Q: The target is a two-component system response regulator from an Alphaproteobacteria bacterium, possibly just one domain of it: MGLERLSVLHIDDHANMRKIVSAILRSLGVQFLYQANDGADGIDAMRIYRPDVVIVDWEMQGITGIEFIGLIRKASDSPNPYVPIIFLTSHSDPQHVREARDAGVSEYLIKPVSASALYSRFMSIINRPRPFVSSRDYFGPCRRRNKTYDYKGPERRVSEIMLED

The starting design is a 70-residue minibinder: QEVIISPFEVWVRNLASIVERKKEELGEEGARRVLRELKERGPEYWKEGRSKLDQKDLLEEIIERERRRR

In silico complex, binder last:
């Protein structure tokens, strides 16, 4: 099952939702699950655990889900500006979808959460990673669907983007 | 204007954060060698259509080999 090695951070301030999502993730084979009950603890957990994927709820007390994404994507001290983020919400209207997209989410998932829907989002992140866009007003996954950004395979050399050298 | 960061570049930056956390264990030079080997071998894994999880395994293999150099 490919998900056994995936580390996942789930951020949600509702204990029942944390239990439901935990049960779903375990049923999918996830063995490295970390949970936080607000955005500040989520930031701390990212620094400590460096998860492969973050699942964050839209409607949280304190730091909201949108604010959390903004901190991850744009703050100078972000633990990982590139982390894949799955955003959980009960909002399906186009305006909320656009707001999430413009904040820099990787995937958008409508409650109630099902195992199949969550699995589909993990597969998209793992097998079809998207390019990122950096501009004055946006940092995050590319928001356009019809662009064939750079999938020419691994012909591009890593040396063009290494930071530590 | 707009700068595009390829999926491969995003993947490398994600894995580099893991190497940074290992810097105390590996030392500055060790961490640099791990990142260089990742840069050299990473494109091969992309050619084979390997998942992000398989590519994480590549990094873990490289780190373990660096540990054994000591």

Where do they meet?

A: The binder's short strand pairs with target Phe132 and Ser134. Its first helix lies across Tyr82 and the Pro129 to Pro131 loop, and its third reaches Ile126, Asp52 and Arg5. All structures and binding outcomes here come from a predictive model, not from measurement.

Q: Round one changes the binder with Leu35Ile. What happens?

A: It is predicted to be neutral. Neither isomer keeps a steady target contact from this spot in the second helix, so the start remains the working design.

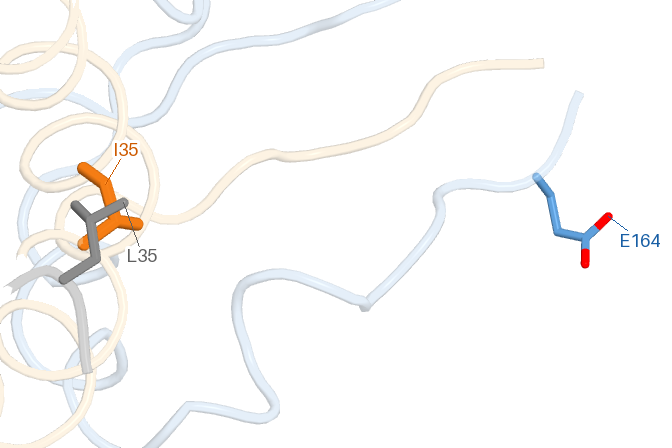
Leu35Ile near target Glu164, with the old side chain gray, the new one orange and the target blue. In every panel, a dashed line is a polar contact in that particular model; the discussion ignores those that don't recur across predictions.

Q: And Glu2Gln?

A: Affinity is expected to stay about level. This loop residue touches target Val133 either way, and glutamine's added contact with Ser135 brings no clear gain. Glu2 stays.

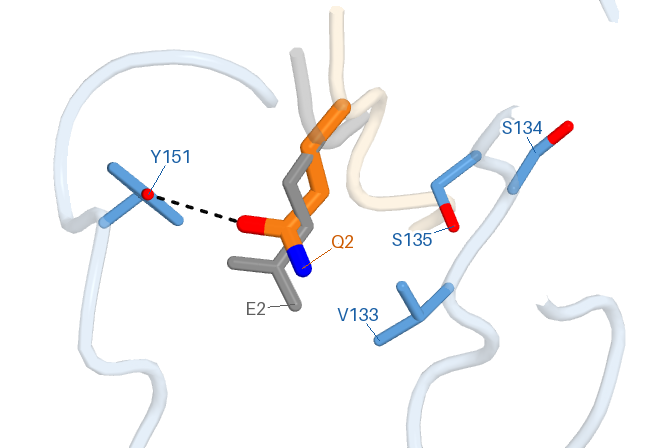
Glu2Gln beside target Val133, Ser134 and Ser135.

Q: What about Glu9Ala, in the first helix?

A: The model finds binding about as likely as before. Neither residue holds a target contact, so the charge seems dispensable here. The substitution is dropped.

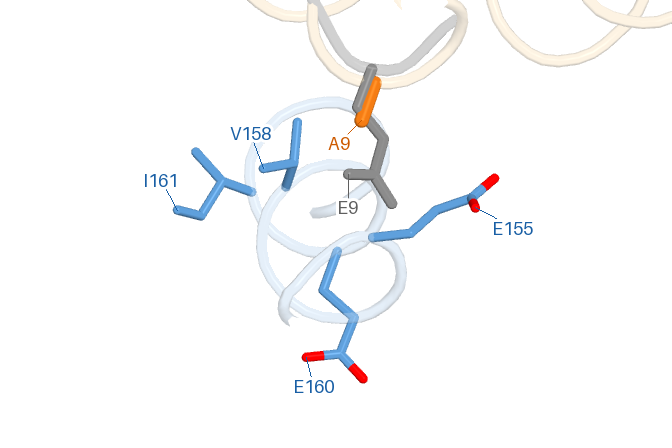
Glu9Ala with target Glu155, Val158, Glu160 and Ile161.

Q: Does Lys39Glu matter?

A: This charge reversal is computed to be neutral. Neither side chain engages the target steadily from the second helix, and lysine remains.

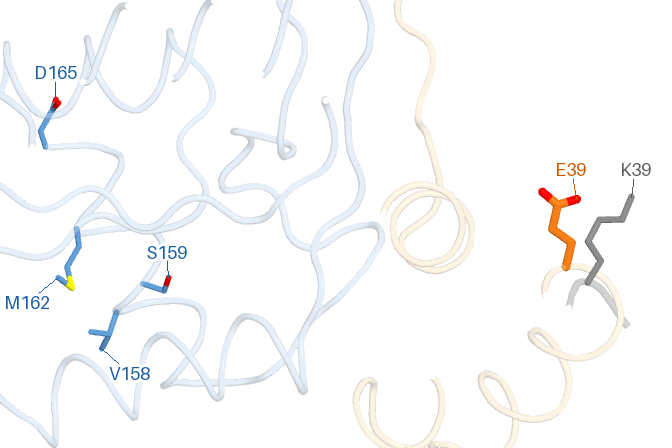
Lys39Glu with target Val158, Ser159 and Met162.

Q: How does Lys52Arg fare?

A: It is about equal by the score and is set aside. Both residues, in the third helix, rest against target Ile126 and share a backbone hydrogen bond with it. Elsewhere, binder Ile5 loses Phe139, and binder Arg21 nears the like charge of Arg50.

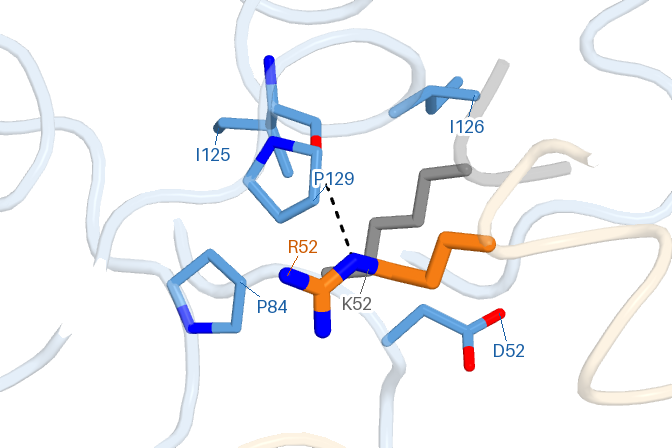
Lys52Arg with target Asp52, Ile125 and Ile126.

Q: And Phe8Ser+Glu9Gln?

A: The pair is predicted to be neutral and is not kept. In the first helix, Phe8 only grazes target Arg157, whereas serine hydrogen-bonds to Glu160. Gln9 picks up Leu163, while binder Pro7 loses Arg130.

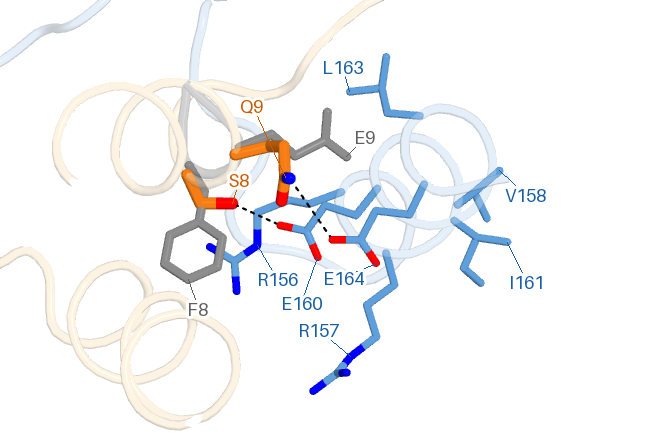
Phe8Ser+Glu9Gln near target Arg157, Glu160 and Leu163.

Q: What does Ile5Asn+Glu20Leu do?

A: It is expected to reduce affinity and is discarded. The model cannot place this variant reliably. In the working design, the strand's Ile5 nestles against target Tyr82, Phe132 and Phe139, while Glu20 in the first helix has no steady partner. A polar amide probably suits that aromatic patch poorly, though neither substitution is isolated.

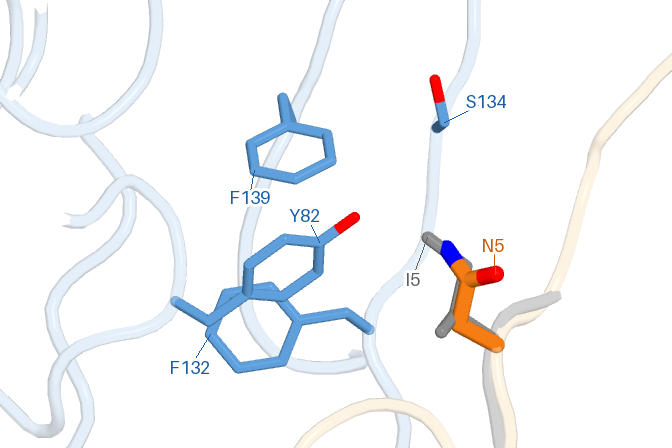
Ile5Asn with target Tyr82, Phe132 and Phe139.

Q: What about Asn14Gln+Trp46Phe?

A: Together they are computed to be favorable, and both enter the working design. In the first helix, Asn14 hydrogen-bonds to target Asn80 and touches Tyr82. The longer glutamine bonds to Tyr82's backbone instead and also reaches Pro84. In the second helix, Phe46 keeps tryptophan's contact with Pro129 but gives up Tyr151. Binder Val10 gains Pro131, while Lys52 loses its backbone bond. Glutamine's reach may help, but the credit cannot be divided.

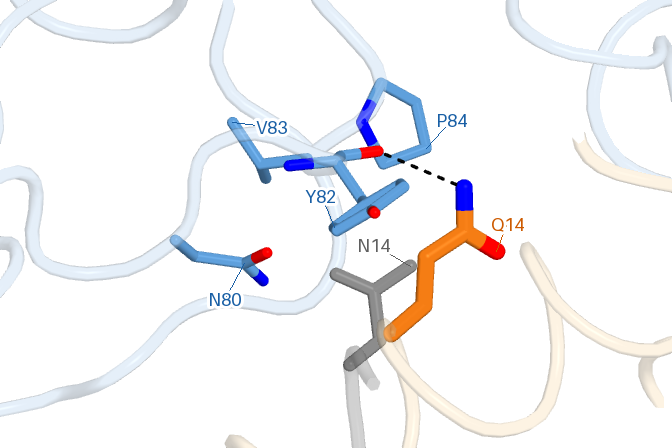
Asn14Gln with target Asn80, Tyr82 and Pro84.

Q: And Trp11Arg?

A: This design is more likely to bind, by the model, so Arg11 carries forward. Tryptophan has no lasting contact from this first-helix position. Arginine lies against target Pro129 and hydrogen-bonds to the backbone of Ile125, plausibly because its long, flexible chain can deliver a donor to the carbonyl. Binder Lys52 also regains its bond to Ile126 and engages target Asp52.

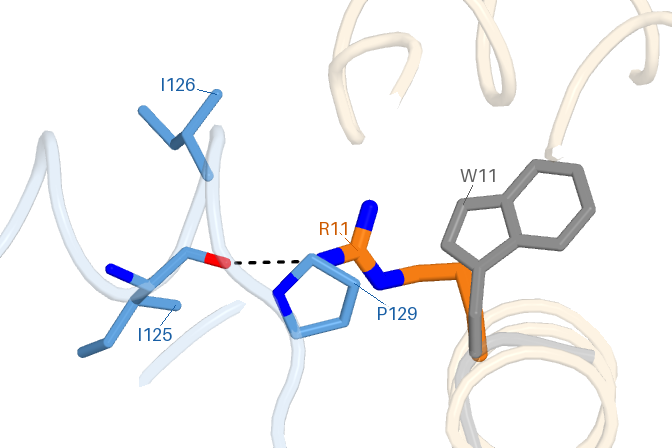
Trp11Arg with target Ile125, Ile126 and Pro129.

Q: What happens with Lys52Tyr?

A: It is expected to enhance affinity greatly and joins the working design. Like lysine, tyrosine touches target Asp52 and Ile126 and keeps the backbone bond to Ile126. Its hydrogen bond to Asp52, however, goes to the side chain rather than the backbone. Binder Ser17 also gains a bond to Arg50. A rigid ring with a hydroxyl tip may fit this partly greasy, partly acidic spot better than flexible lysine or arginine.

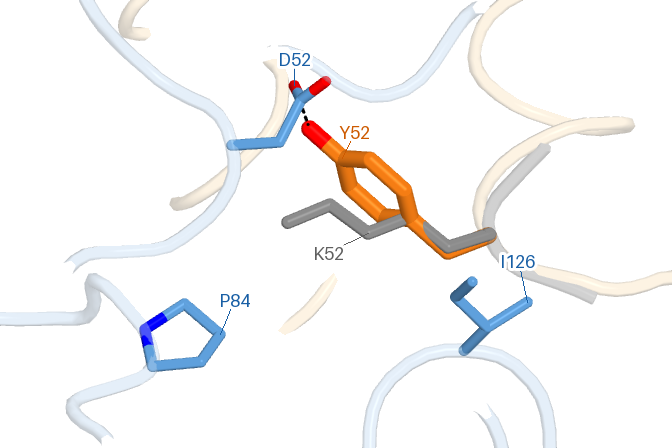
Lys52Tyr with target Asp52, Pro84 and Ile126.

Q: How about Val10Asp+Lys56Asn?

A: The pair is predicted to be strongly deleterious, with no trustworthy placement, and is rejected. Val10, in the first helix, sits against target Tyr82, Pro131 and Phe132. Lys56, in the third, forms a salt bridge with Asp52 and bonds to Arg5's backbone. Burying a charge among nonpolar rings could be costly, as could losing the salt bridge.

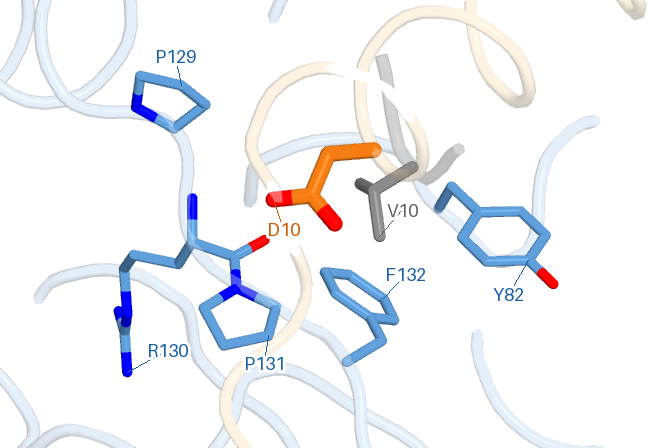
Val10Asp, laid onto the earlier design's pose, with target Tyr82, Pro131 and Phe132.

Q: And Pro7Phe+Tyr52Thr?

A: This variant is inferior by the score and is not adopted. In the first helix, phenylalanine keeps proline's contacts with target Pro129 and Arg130 but loses Pro131. Threonine touches Ile126 and Pro129 but lacks both of tyrosine's hydrogen bonds. Binder Val10, Arg11 and Phe46 also lose contacts with the target's proline loop. The fit seems to loosen, and either change could be responsible.

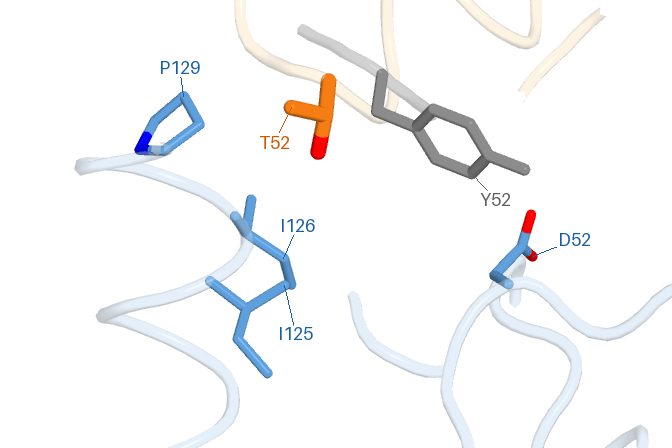
Tyr52Thr with target Asp52, Ile126 and Pro129.

Q: What does Glu44Arg do?

A: No real change in affinity is predicted. This second-helix position has no steady target contact with either charge, and Glu44 stays.

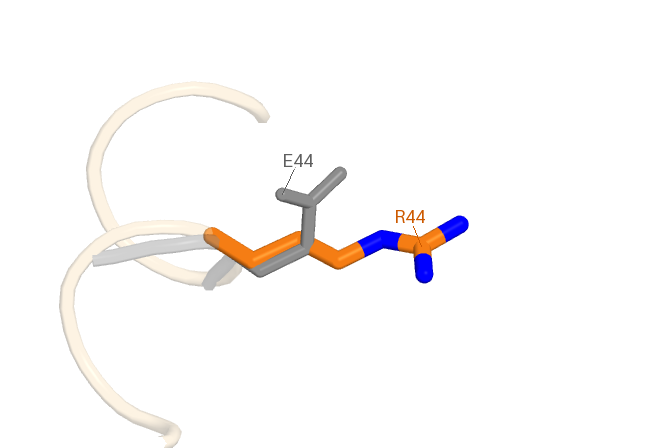
Glu44Arg, with the old binder laid onto the new pose and no target residue close enough to draw.

Q: And Glu24Lys+Glu28Ser?

A: The pair is predicted to be beneficial, and the working design takes both. These positions, in the first and second helices, make no steady target contact before or after, so their contacts do not explain the gain. Binder Arg21 does acquire a hydrogen bond to the backbone of target Tyr49, which may reflect an indirect effect.

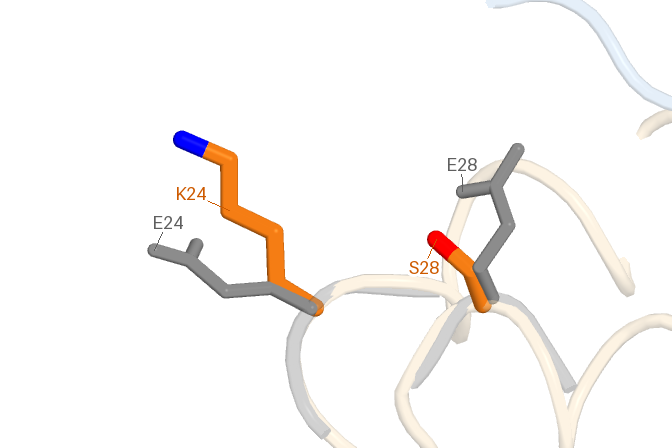
Glu24Lys+Glu28Ser, with the old binder laid onto the new pose and no target residue within drawing range.

Q: What about Glu20Asp?

A: It is computed to be unfavorable, so glutamate stays. By now Glu20 touches target Arg50, Leu163 and Glu164, bonding to Glu164's backbone despite their like charges. The shorter aspartate trades these for a salt bridge with Arg50. Binder Glu60 gains one with Arg5, but Arg21 loses its bond to Tyr49. The new charge pairs apparently do not repay the lost contacts.

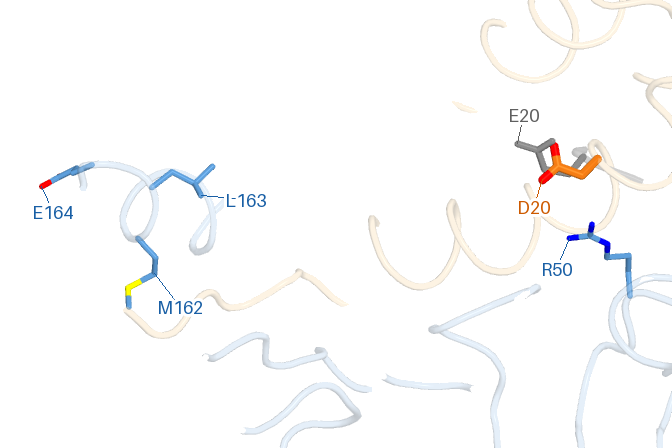
Glu20Asp with target Arg50, Leu163 and Glu164.

Q: How does Val3Ile fare?

A: By the model, binding is about equally likely, and valine is retained. This strand residue bonds to target Ser134 through its backbone, which either side chain allows.

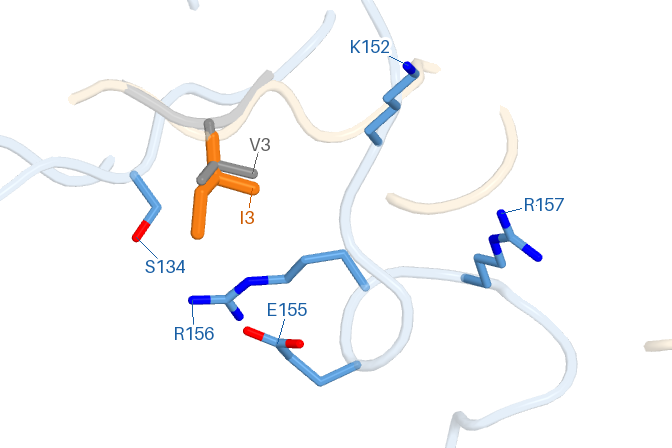
Val3Ile with target Ser134, Lys152 and Arg157.

Q: And Arg21Asp?

A: It is expected to reduce affinity sharply and is rejected. From the first helix, Arg21 lies along target Tyr49 and Arg50 and bonds to Tyr49's backbone. Aspartate keeps only the Arg50 contact, and binder Glu20, Leu53 and Asp57 each lose a contact, although Arg11 gains a bond to Ile126's backbone. An acid might seem a natural partner for Arg50, but arginine's length and hydrogen-bond donors appear to matter more.

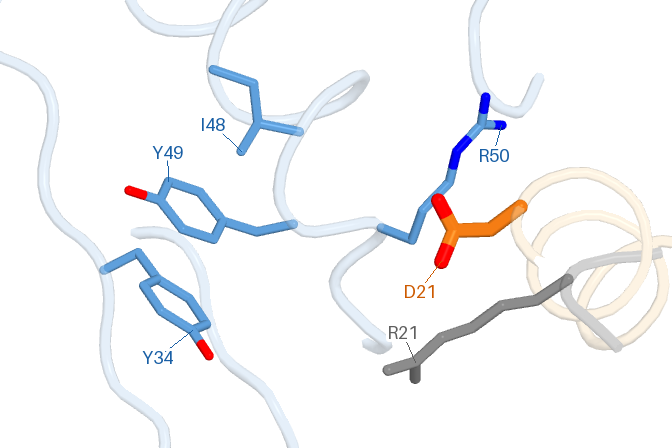
Arg21Asp with target Ile48, Tyr49 and Arg50.

Q: Which design comes out best overall?

A: The one carrying Trp11Arg+Asn14Gln+Glu24Lys+Glu28Ser+Trp46Phe+Lys52Tyr, which is far superior to the start by the score and has a confidently modelled interface: QEVIISPFEVRVRQLASIVERKKKELGSEGARRVLRELKERGPEYFKEGRSYLDQKDLLEEIIERERRRR

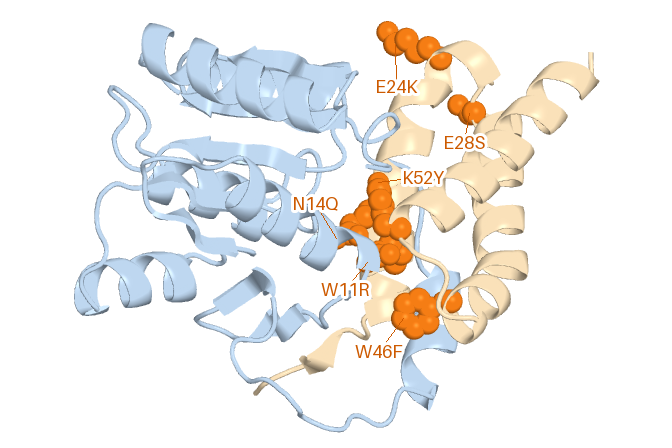
The final complex, with the target pale blue, the binder pale orange and side chains that differ from the start as orange spheres.

Q: What does this target want from a binder?

A: The predictions favor a strand paired with target Phe132 and Ser134, with nonpolar side chains at binder positions 5 and 10 against Tyr82 and Phe132, and Pro7 on the proline loop. They favor long hydrogen-bond donors in the first helix: Arg11 by target Pro129, Gln14 at Tyr82 and Arg21 at Tyr49. In the third helix, they favor Tyr52 against target Asp52 and Ile126, with Lys56 supplying a salt bridge. The evidence for positions 5, 7, 10, 14 and 56 comes from paired substitutions, so it is less certain.

They argue against aspartate at binder position 20 or 21, even with target Arg50 nearby, and more tentatively against polar residues on the aromatic patch or a small residue at 52. The substitutions tried at binder positions 2, 3, 8, 9, 35, 39 and 44 make little predicted difference, although several of those positions touch the target's C-terminal stretch in the final model.